# Designing a binder for a TusE/DsrC/DsvC family sulfur relay protein

The target is a TusE/DsrC/DsvC family sulfur relay protein from Thiofilum. The binder is a 77-residue minibinder, altered a little at a time.

Target sequence: MPSILQTVKRDNEGYLLNPDDWSETLMEQLATEQALVLSAEQRSIVLFIREYYEANATVPEARKLLKYMREQWGEDKGTRKYLYQLFPHGYAQQACKMAGMRKPLKLMLDV

Starting design: NLFGPNSPYYIYLRLKRLLRRYRPLLRRLRRLFRYLSRRAQRRIIKRFLRRAARRRYGYYGPDEPIDDVVDEFEDDD

Predicted structure:
């Protein structure tokens, strides 16, 4: 599979430096890099984060993502437990990276 | 593995329990530091929780579970 990951600029943790380089093809390659084939629910979350960023110029807070999950799949699946089940290494490292975000501001400001 | 003793979710649960025990102290500290910006107050609480995660549970992974606990503390306050 041709890799476009090698043609885009990324930071030392693997986040895109320019979110405009993102595509759905790149999303899949970033998921493969983490040994993941995105389920429908995982894909829905990554695309929600991407659409939120395109509309708001910011990464959604986890509570907005949890609200989205509750609206889509019900109260039992709109929980931090379920979010961690979908992204076991953390929503910020996995889903935001796959959505083509720069490292989230919250994580960048923590020294 | 999702449920290993040092997985992010396991640490999130442990820190939530710890936060519940120390909630009155943390609220008191937050009131003492109210002259500081919200970001500075968050940083202080986050440093405390990160050190607890490291010292009590040997956790050196990503900060997301620590951030989640801090976010919940700020939402409840």
């Amino acid at each position: 599979m041709p890799s476009i990951l090698q043609t885009v600029k990324r930071d030392n943790e693997g986040y895109l430096l320019n979110p405009d380089d993102w595509s759905e093809t790149l999303m899949e390659q970033l998921a493969t890099e983490q040994a993941l084939v995105l389920s429908a629910e995982q894909r829905s979350i990554v695309l929600f984060i991407r659409e939120y960023y395109e509309a708001n110029a910011t990464v959604p807070e986890a509570r907005k993502l949890l609200k989205y999950m509750r609206e889509q799949w019900g109260e039992d699946k709109g929980t931090r437990k379920y979010l961690y089940q979908l992204f076991p290494h953390g929503y910020a490292q996995q889903a935001c990276k796959m959505a083509g975000m720069r490292k989230p501001l919250k994580l960048m400001l923590d020294v | 593995n999702l449920f290993g003793p040092n997985s992010p979710y396991y640490i999130y649960l442990r820190l939530k329990r710890l936060l519940r025990r120390y909630r009155p102290l943390l609220r008191r500290l937050r009131r003492l530091f109210r002259y500081l910006s919200r970001r500075a107050q968050r940083r202080i609480i986050k440093r405390f929780l990160r050190r607890a995660a490291r010292r009590r549970y040997g956790y050196y992974g990503p900060d997301e579970p620590i951030d989640d606990v801090v976010d919940e503390f700020e939402d409840d306050d």

No experiment stands behind what follows: the structures are computed, and every effect on binding is a model's prediction.

The starting design has three helices. On the first, Tyr9 and Tyr12 lie against the target's Arg80, Lys81 and Tyr84. The second is rich in positive charge; its Lys46 pairs with the target's Asp110, while Arg42 sits uncomfortably near Lys106, another positive residue. The third is acidic. Its Glu64 reaches the target's backbone at Tyr91 and Ala92, Asp68 and Glu72 form salt bridges with Arg80, and Asp71 forms one with Lys106. Before the first helix, a short loop places Leu2 against Gln85 and Pro88.

Each round changes one or two residues in the parent, the best design so far. A variant predicted to bind better becomes the new parent; otherwise the parent stays.

## Round 1: Phe3Leu

Phe3Leu swaps an aromatic side chain for a smaller greasy one in the binder's opening loop. Predicted binding is essentially unchanged, and the parent stays. Neither Phe3 nor Leu3 makes a lasting contact with the target, which probably explains why the model is indifferent. Both are hydrophobic, so the loop's character changes little.

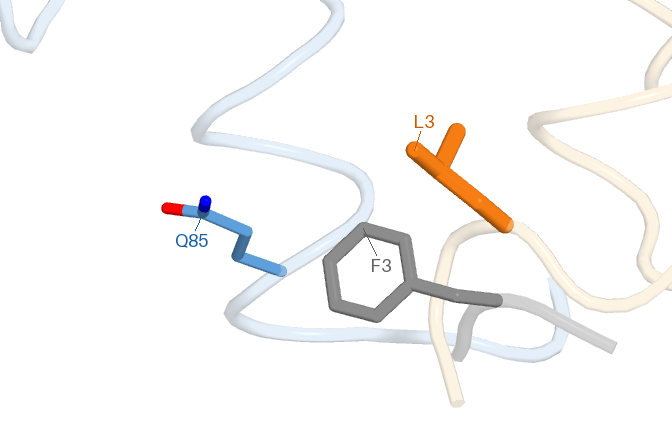
Close-up of Phe3Leu, with the old side chain in gray, the new one in orange and the target's Gln85 in blue. These views use one predicted model apiece and draw its polar contacts as dashes; a bond that most other predictions lack is treated as absent in the text.

## Round 2: Glu72Asp

Glu72Asp, on the third helix, keeps the negative charge but shortens the side chain by one carbon. The substitution is predicted to strengthen binding, and the variant becomes the parent. Asp72 still forms the salt bridge with the target's Arg80 that Glu72 formed. Elsewhere, Pro8 loses its contact with His89, Glu64 loses its packing on Tyr91, and Asp75 comes close to Glu61, a like charge. None of this accounts for the gain. The shorter acid may simply suit the spot better, but the contacts don't show it.

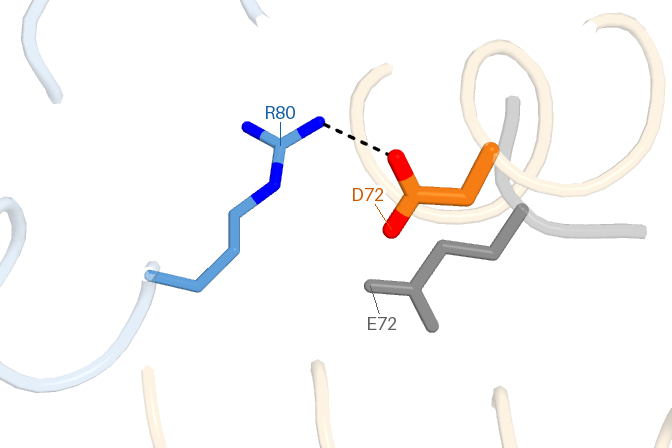
Close-up of Glu72Asp beside the target's Arg80.

## Round 3: Lys46Glu + Asp67Trp

Lys46Glu reverses a charge on the second helix, and Asp67Trp puts a large aromatic ring on the third. Together they leave predicted binding about where it was, so neither is carried forward. In the parent, Lys46 only grazes the target's Asp110 and Asp67 only grazes Leu107. Now Glu46 rests on Leu107, Trp67 covers Pro104 and Leu107, and Asp68 gains a hydrogen bond from its backbone to Arg80. The whole binder also shifts on the target. The new contacts may be offset by losses in that move, though the two substitutions can't be judged separately.

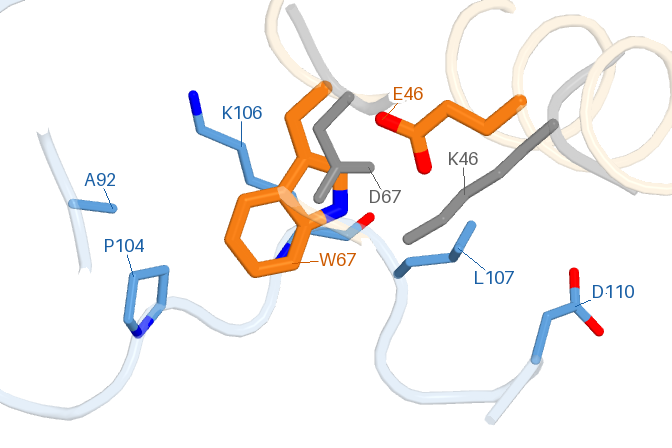
Close-up of Lys46Glu and Asp67Trp near the target's Ala92, Pro104, Lys106, Leu107 and Asp110.

## Round 4: Pro65Asp + Asp75His

Both substitutions fall on the third helix: Pro65Asp adds a charge near its start, and Asp75His removes one near its end. Predicted binding is weaker, and the parent stays. In the parent, Pro65 just reaches the target's Tyr84, while Asp75 forms a salt bridge with Arg63 despite having Glu61 nearby. The variant's placement is too uncertain to read new contacts from. Losing the acid that faces Arg63 is a plausible cause, but this pair can't assign the blame.

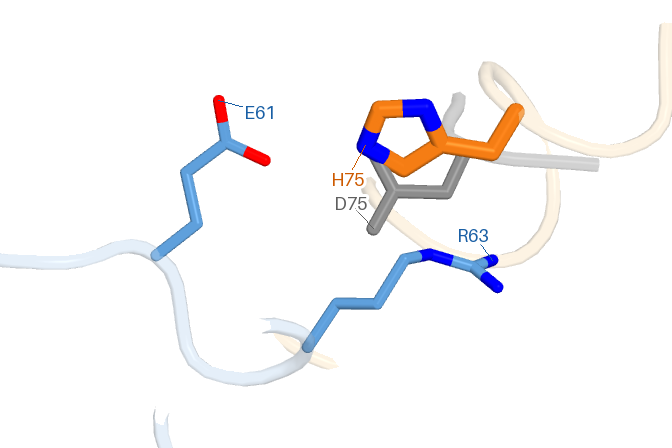
Close-up of Asp75His, laid onto the earlier design's pose, near the target's Glu61 and Arg63.

## Round 5: Asp72Asn

Asp72Asn returns to the position changed in round 2, now keeping the side chain's size but removing its charge. It is predicted to weaken binding severely, and it is dropped. Asp72 forms a salt bridge with the target's Arg80, which neutral Asn72 cannot do. The model no longer places the binder with any confidence. Since the two side chains are so alike in size, the missing charge is the likeliest reason.

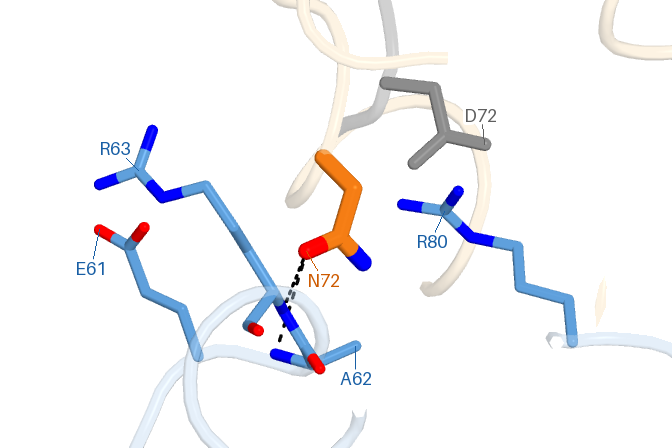
Close-up of Asp72Asn near the target's Glu61, Ala62, Arg63 and Arg80.

## Round 6: Tyr9Leu + Arg47Asp

Tyr9Leu removes an aromatic ring from the first helix, and Arg47Asp reverses a charge on the second. The pair is predicted to weaken binding, so the parent is kept. Tyr9 lies across the target's Lys81 and Tyr84; Leu9 keeps only Tyr84. Residue 47 has no steady contact in either form. Leu2 also lets go of Gln85, and Asp67 ends up near Asp110, a like charge. The smaller, non-aromatic Leu9 covers less of the target, which may contribute, but Arg47Asp can't be ruled out.

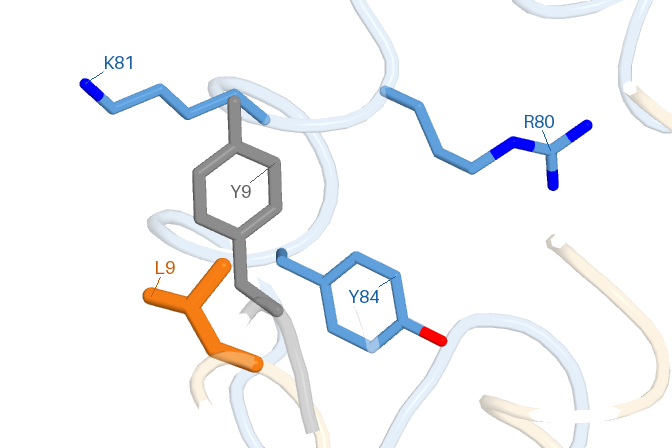
Close-up of Tyr9Leu near the target's Arg80, Lys81 and Tyr84.

## Round 7: Glu64Lys

Glu64Lys turns a negative side chain positive at the start of the third helix. Predicted binding is much weaker, and the parent stays. Glu64 is one of the busiest residues in the parent: it rests on the target's Gly90 and Ala92, and its side chain hydrogen-bonds to the backbone of Tyr91, Ala92 and Gln93. With Lys64, the model finds no placement it trusts. Lysine lacks the carboxylate that makes those bonds, so their loss probably matters.

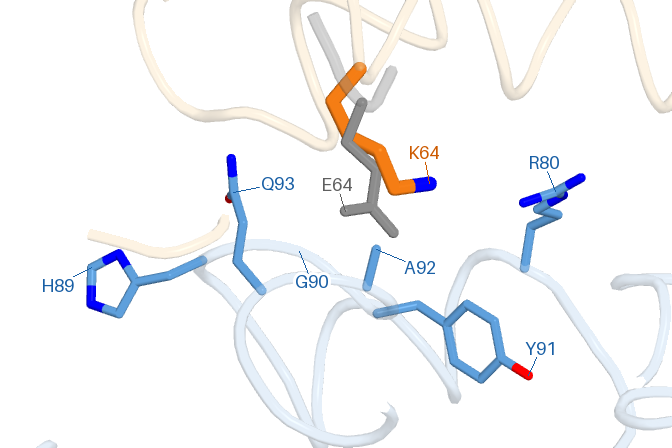
Close-up of Glu64Lys near the target's Arg80, His89, Gly90, Tyr91, Ala92 and Gln93.

## Round 8: Tyr12Lys

Tyr12Lys replaces an aromatic residue on the first helix with a flexible, positively charged one. The substitution is predicted to weaken binding by a large margin, and the parent is unchanged. Tyr12 sits against the target's Arg80 and Tyr84. In its place, Lys12 gives up the ring and brings a positive charge toward Arg80, which is also positive. Either could explain why the binder loses its reliable position.

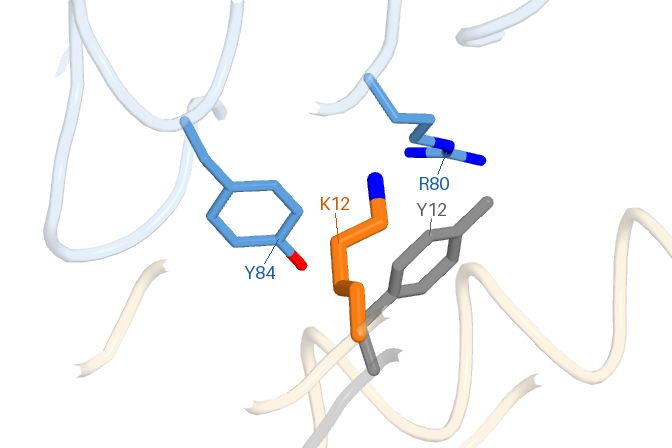
Close-up of Tyr12Lys, laid onto the earlier design's pose, near the target's Arg80 and Tyr84.

## Round 9: Asp68Glu

Asp68Glu, on the third helix, keeps the charge and adds one carbon of length. Predicted binding is weaker, and the substitution is not kept. Asp68 packs on the target's Arg80, forms a salt bridge with it and hydrogen-bonds to Tyr84. Glu68 carries the same charge, yet the predicted placement becomes unreliable. Charge alone therefore can't explain the result; the extra length may fit poorly here.

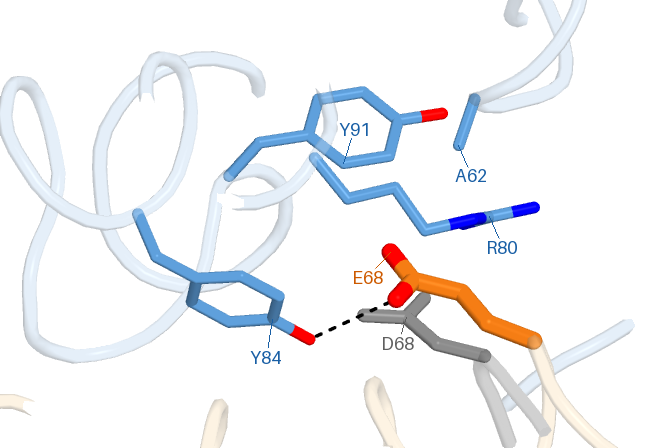
Close-up of Asp68Glu near the target's Ala62, Arg80, Tyr84 and Tyr91.

## Round 10: Pro65Val

Pro65Val trades one small hydrophobic residue for another near the start of the third helix. The model sees practically no difference in binding, and the parent remains. Both Pro65 and Val65 touch the target's Tyr84 only lightly. With so little contact to lose and a similar greasy character, a neutral result is unsurprising.

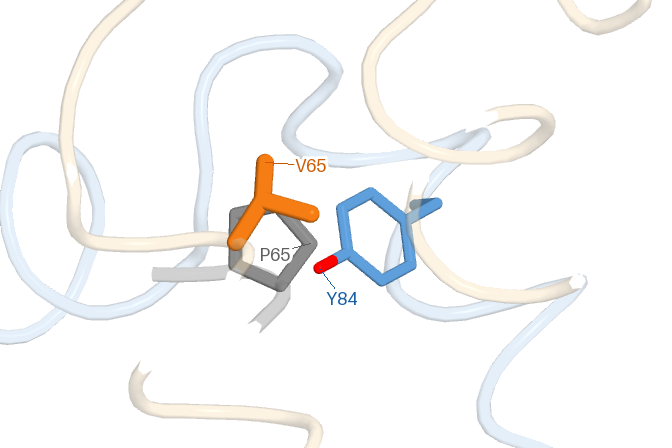
Close-up of Pro65Val beside the target's Tyr84.

## Round 11: Glu64Lys + Asp71His

Glu64Lys returns, this time joined by Asp71His further along the third helix. The pair is predicted to weaken binding greatly, and the parent is retained. Glu64's contacts with the target's Gly90 to Gln93 stretch are again at stake, and again the variant has no dependable placement. Asp71 has no steady contact in this parent. Glu64Lys alone was already heavily penalized, so it could account for the whole result; the effect of His71 stays unknown.

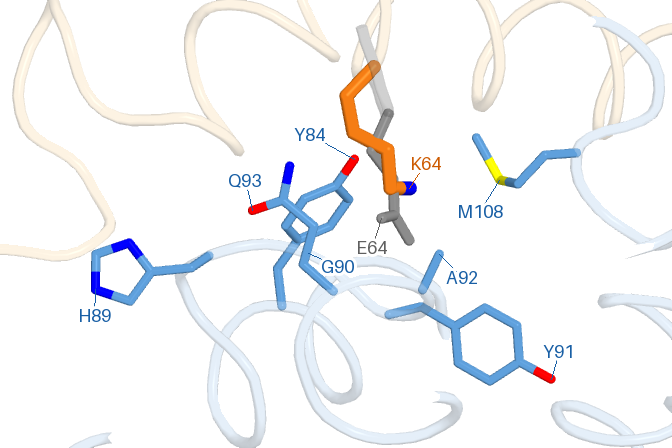
Close-up of Glu64Lys near the target's Tyr84, His89, Gly90, Tyr91, Ala92, Gln93 and Met108.

## Round 12: Tyr12Arg

Tyr12Arg tries the other long, positively charged residue at position 12. Predicted binding is again far weaker, and the parent stands. As with Lys12, the aromatic contact with the target's Arg80 and Tyr84 is given up and the binder's position becomes untrustworthy. Arginine is larger than lysine and still doesn't rescue binding, which fits the idea that a positive charge is unwelcome beside Arg80.

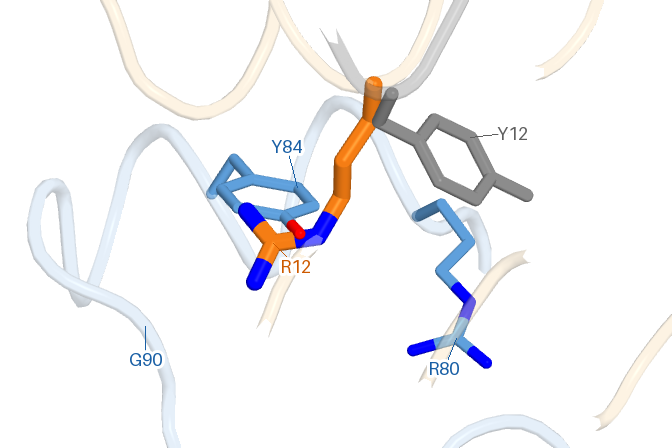
Close-up of Tyr12Arg, laid onto the earlier design's pose, near the target's Arg80, Tyr84 and Gly90.

## Round 13: Asp63Phe + Asp67Ser

Two acids near the start of the third helix are replaced: Asp63Phe brings in an aromatic ring, and Asp67Ser a small polar group. Predicted binding is stronger, and both substitutions pass into the new parent. Asp63 touched nothing steadily, whereas Phe63 packs on the target's Leu107. Ser67 makes only light contact with Lys106 and Leu107. Elsewhere, Arg38 gains a salt bridge with Glu61, Lys46 a hydrogen bond to the backbone of Lys106, and Glu64 one to Gln93's side chain. Greasy Phe63 against greasy Leu107 is a sensible source of the gain, but the pair was not separated.

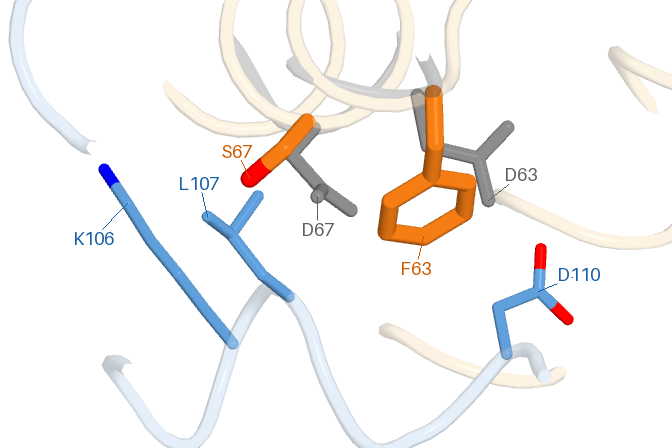
Close-up of Asp63Phe and Asp67Ser near the target's Lys106, Leu107 and Asp110.

## Round 14: Tyr9Phe + Glu64Asp

Tyr9Phe removes only a hydroxyl group from the first helix, while Glu64Asp shortens the acid at position 64. Together they are predicted to weaken binding drastically, and neither is kept. Phe9 still packs on the target's Lys81 and Tyr84, as Tyr9 did. Asp64, however, loses nearly everything Glu64 had around Gly90 to Gln93 and Leu107, keeping only a light touch on Gln93. Lys46 also loses its bond to Lys106's backbone. The shorter acid looks the likelier culprit, though the pair leaves some doubt.

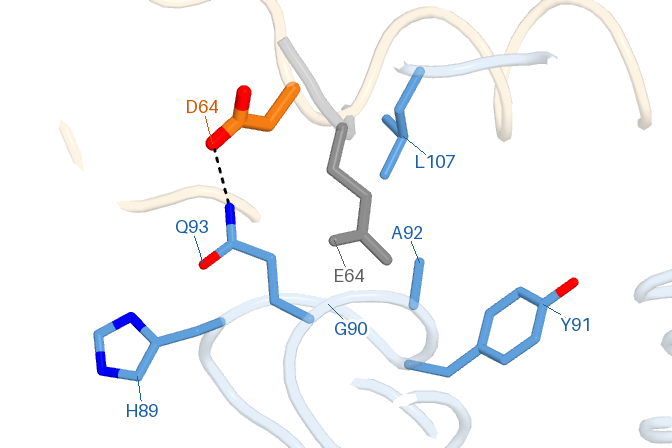
Close-up of Glu64Asp near the target's His89, Gly90, Tyr91, Ala92, Gln93 and Leu107.

## Round 15: Ile11Tyr

Ile11Tyr puts an aromatic ring with a hydroxyl group in place of a greasy side chain on the first helix. It is predicted to strengthen binding, and Tyr11 joins the parent. Neither Ile11 nor Tyr11 makes a steady contact with the target, so the interface offers no explanation. An effect within the binder itself is possible, but nothing here demonstrates one.

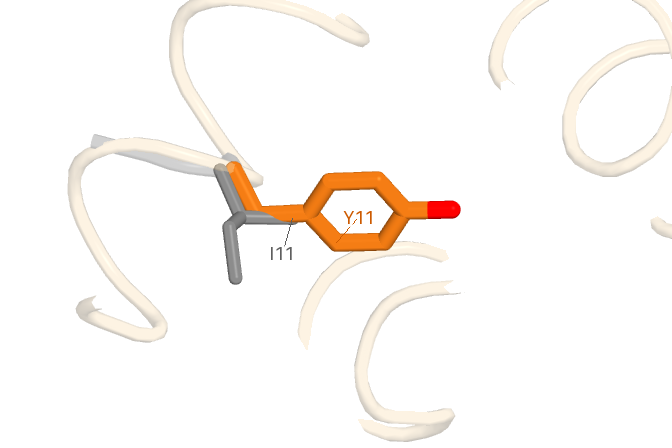
Close-up of Ile11Tyr, with no target residue near enough to be drawn.

## Round 16: Glu64Ser

Glu64Ser swaps the acid at position 64 for a small, neutral, polar residue. Predicted binding is far weaker, and the parent keeps Glu64. Ser64 has no steady contact with the target: the packing on Gly90, Ala92 and Leu107 disappears, as do the hydrogen bonds to Gln93 and the nearby backbone. Arg38 also loses its salt bridge with Glu61. Serine is probably too short, and it lacks the charge.

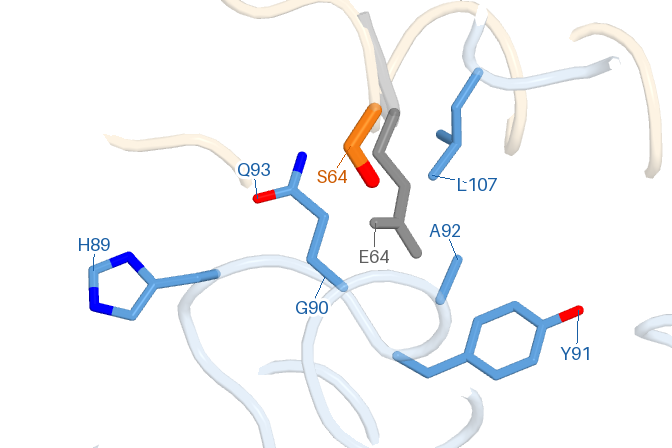
Close-up of Glu64Ser near the target's His89, Gly90, Tyr91, Ala92, Gln93 and Leu107.

## The final design

The best design overall is the parent from round 15, which carries Glu72Asp, Asp63Phe, Asp67Ser and Ile11Tyr. Its predicted binding is far stronger than the starting design's, and the model is confident in its interface.

Final design: NLFGPNSPYYYYLRLKRLLRRYRPLLRRLRRLFRYLSRRAQRRIIKRFLRRAARRRYGYYGPFEPISDVVDDFEDDD

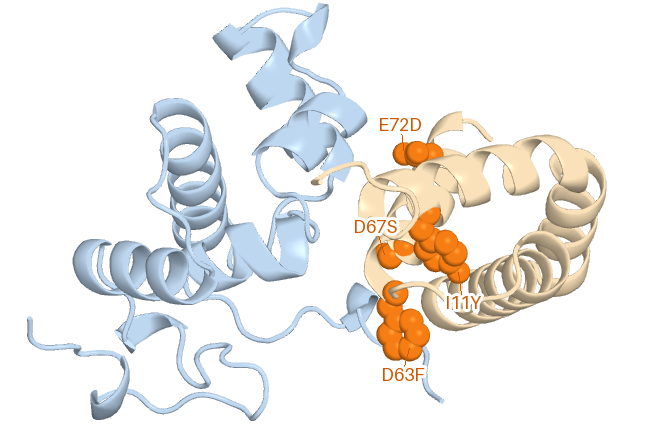
The whole final complex, with the target in pale blue, the binder in pale orange and the side chains that differ from the start as orange spheres.

## What this target wants from a binder

The predictions favor an acidic third helix facing the target's positive residues, above all Arg80. Position 72 needs a negative charge, with Asp preferred to Glu and neutral Asn heavily penalized. Position 68 favors Asp, and the longer Glu is weaker. Asp75 pairs with Arg63 and seems worth keeping, although His was tried there only alongside another change.

Position 64 calls for Glu, which combines reach and charge to hold the target's backbone from Tyr91 to Gln93. Lys and Ser each fail badly in the model, and Asp does too, if paired with Tyr9Phe.

On the first helix, position 12 wants an aromatic residue against Arg80 and Tyr84; avoid Lys and Arg. An aromatic also looks sensible at position 9, but its evidence comes only from paired changes. Phe63 offers Leu107 a greasy partner, with its benefit tied to Ser67. Tyr11 helps for reasons the contacts don't reveal. Positions 3 and 65 tolerate a swap between hydrophobic residues, so they are gentler places to vary.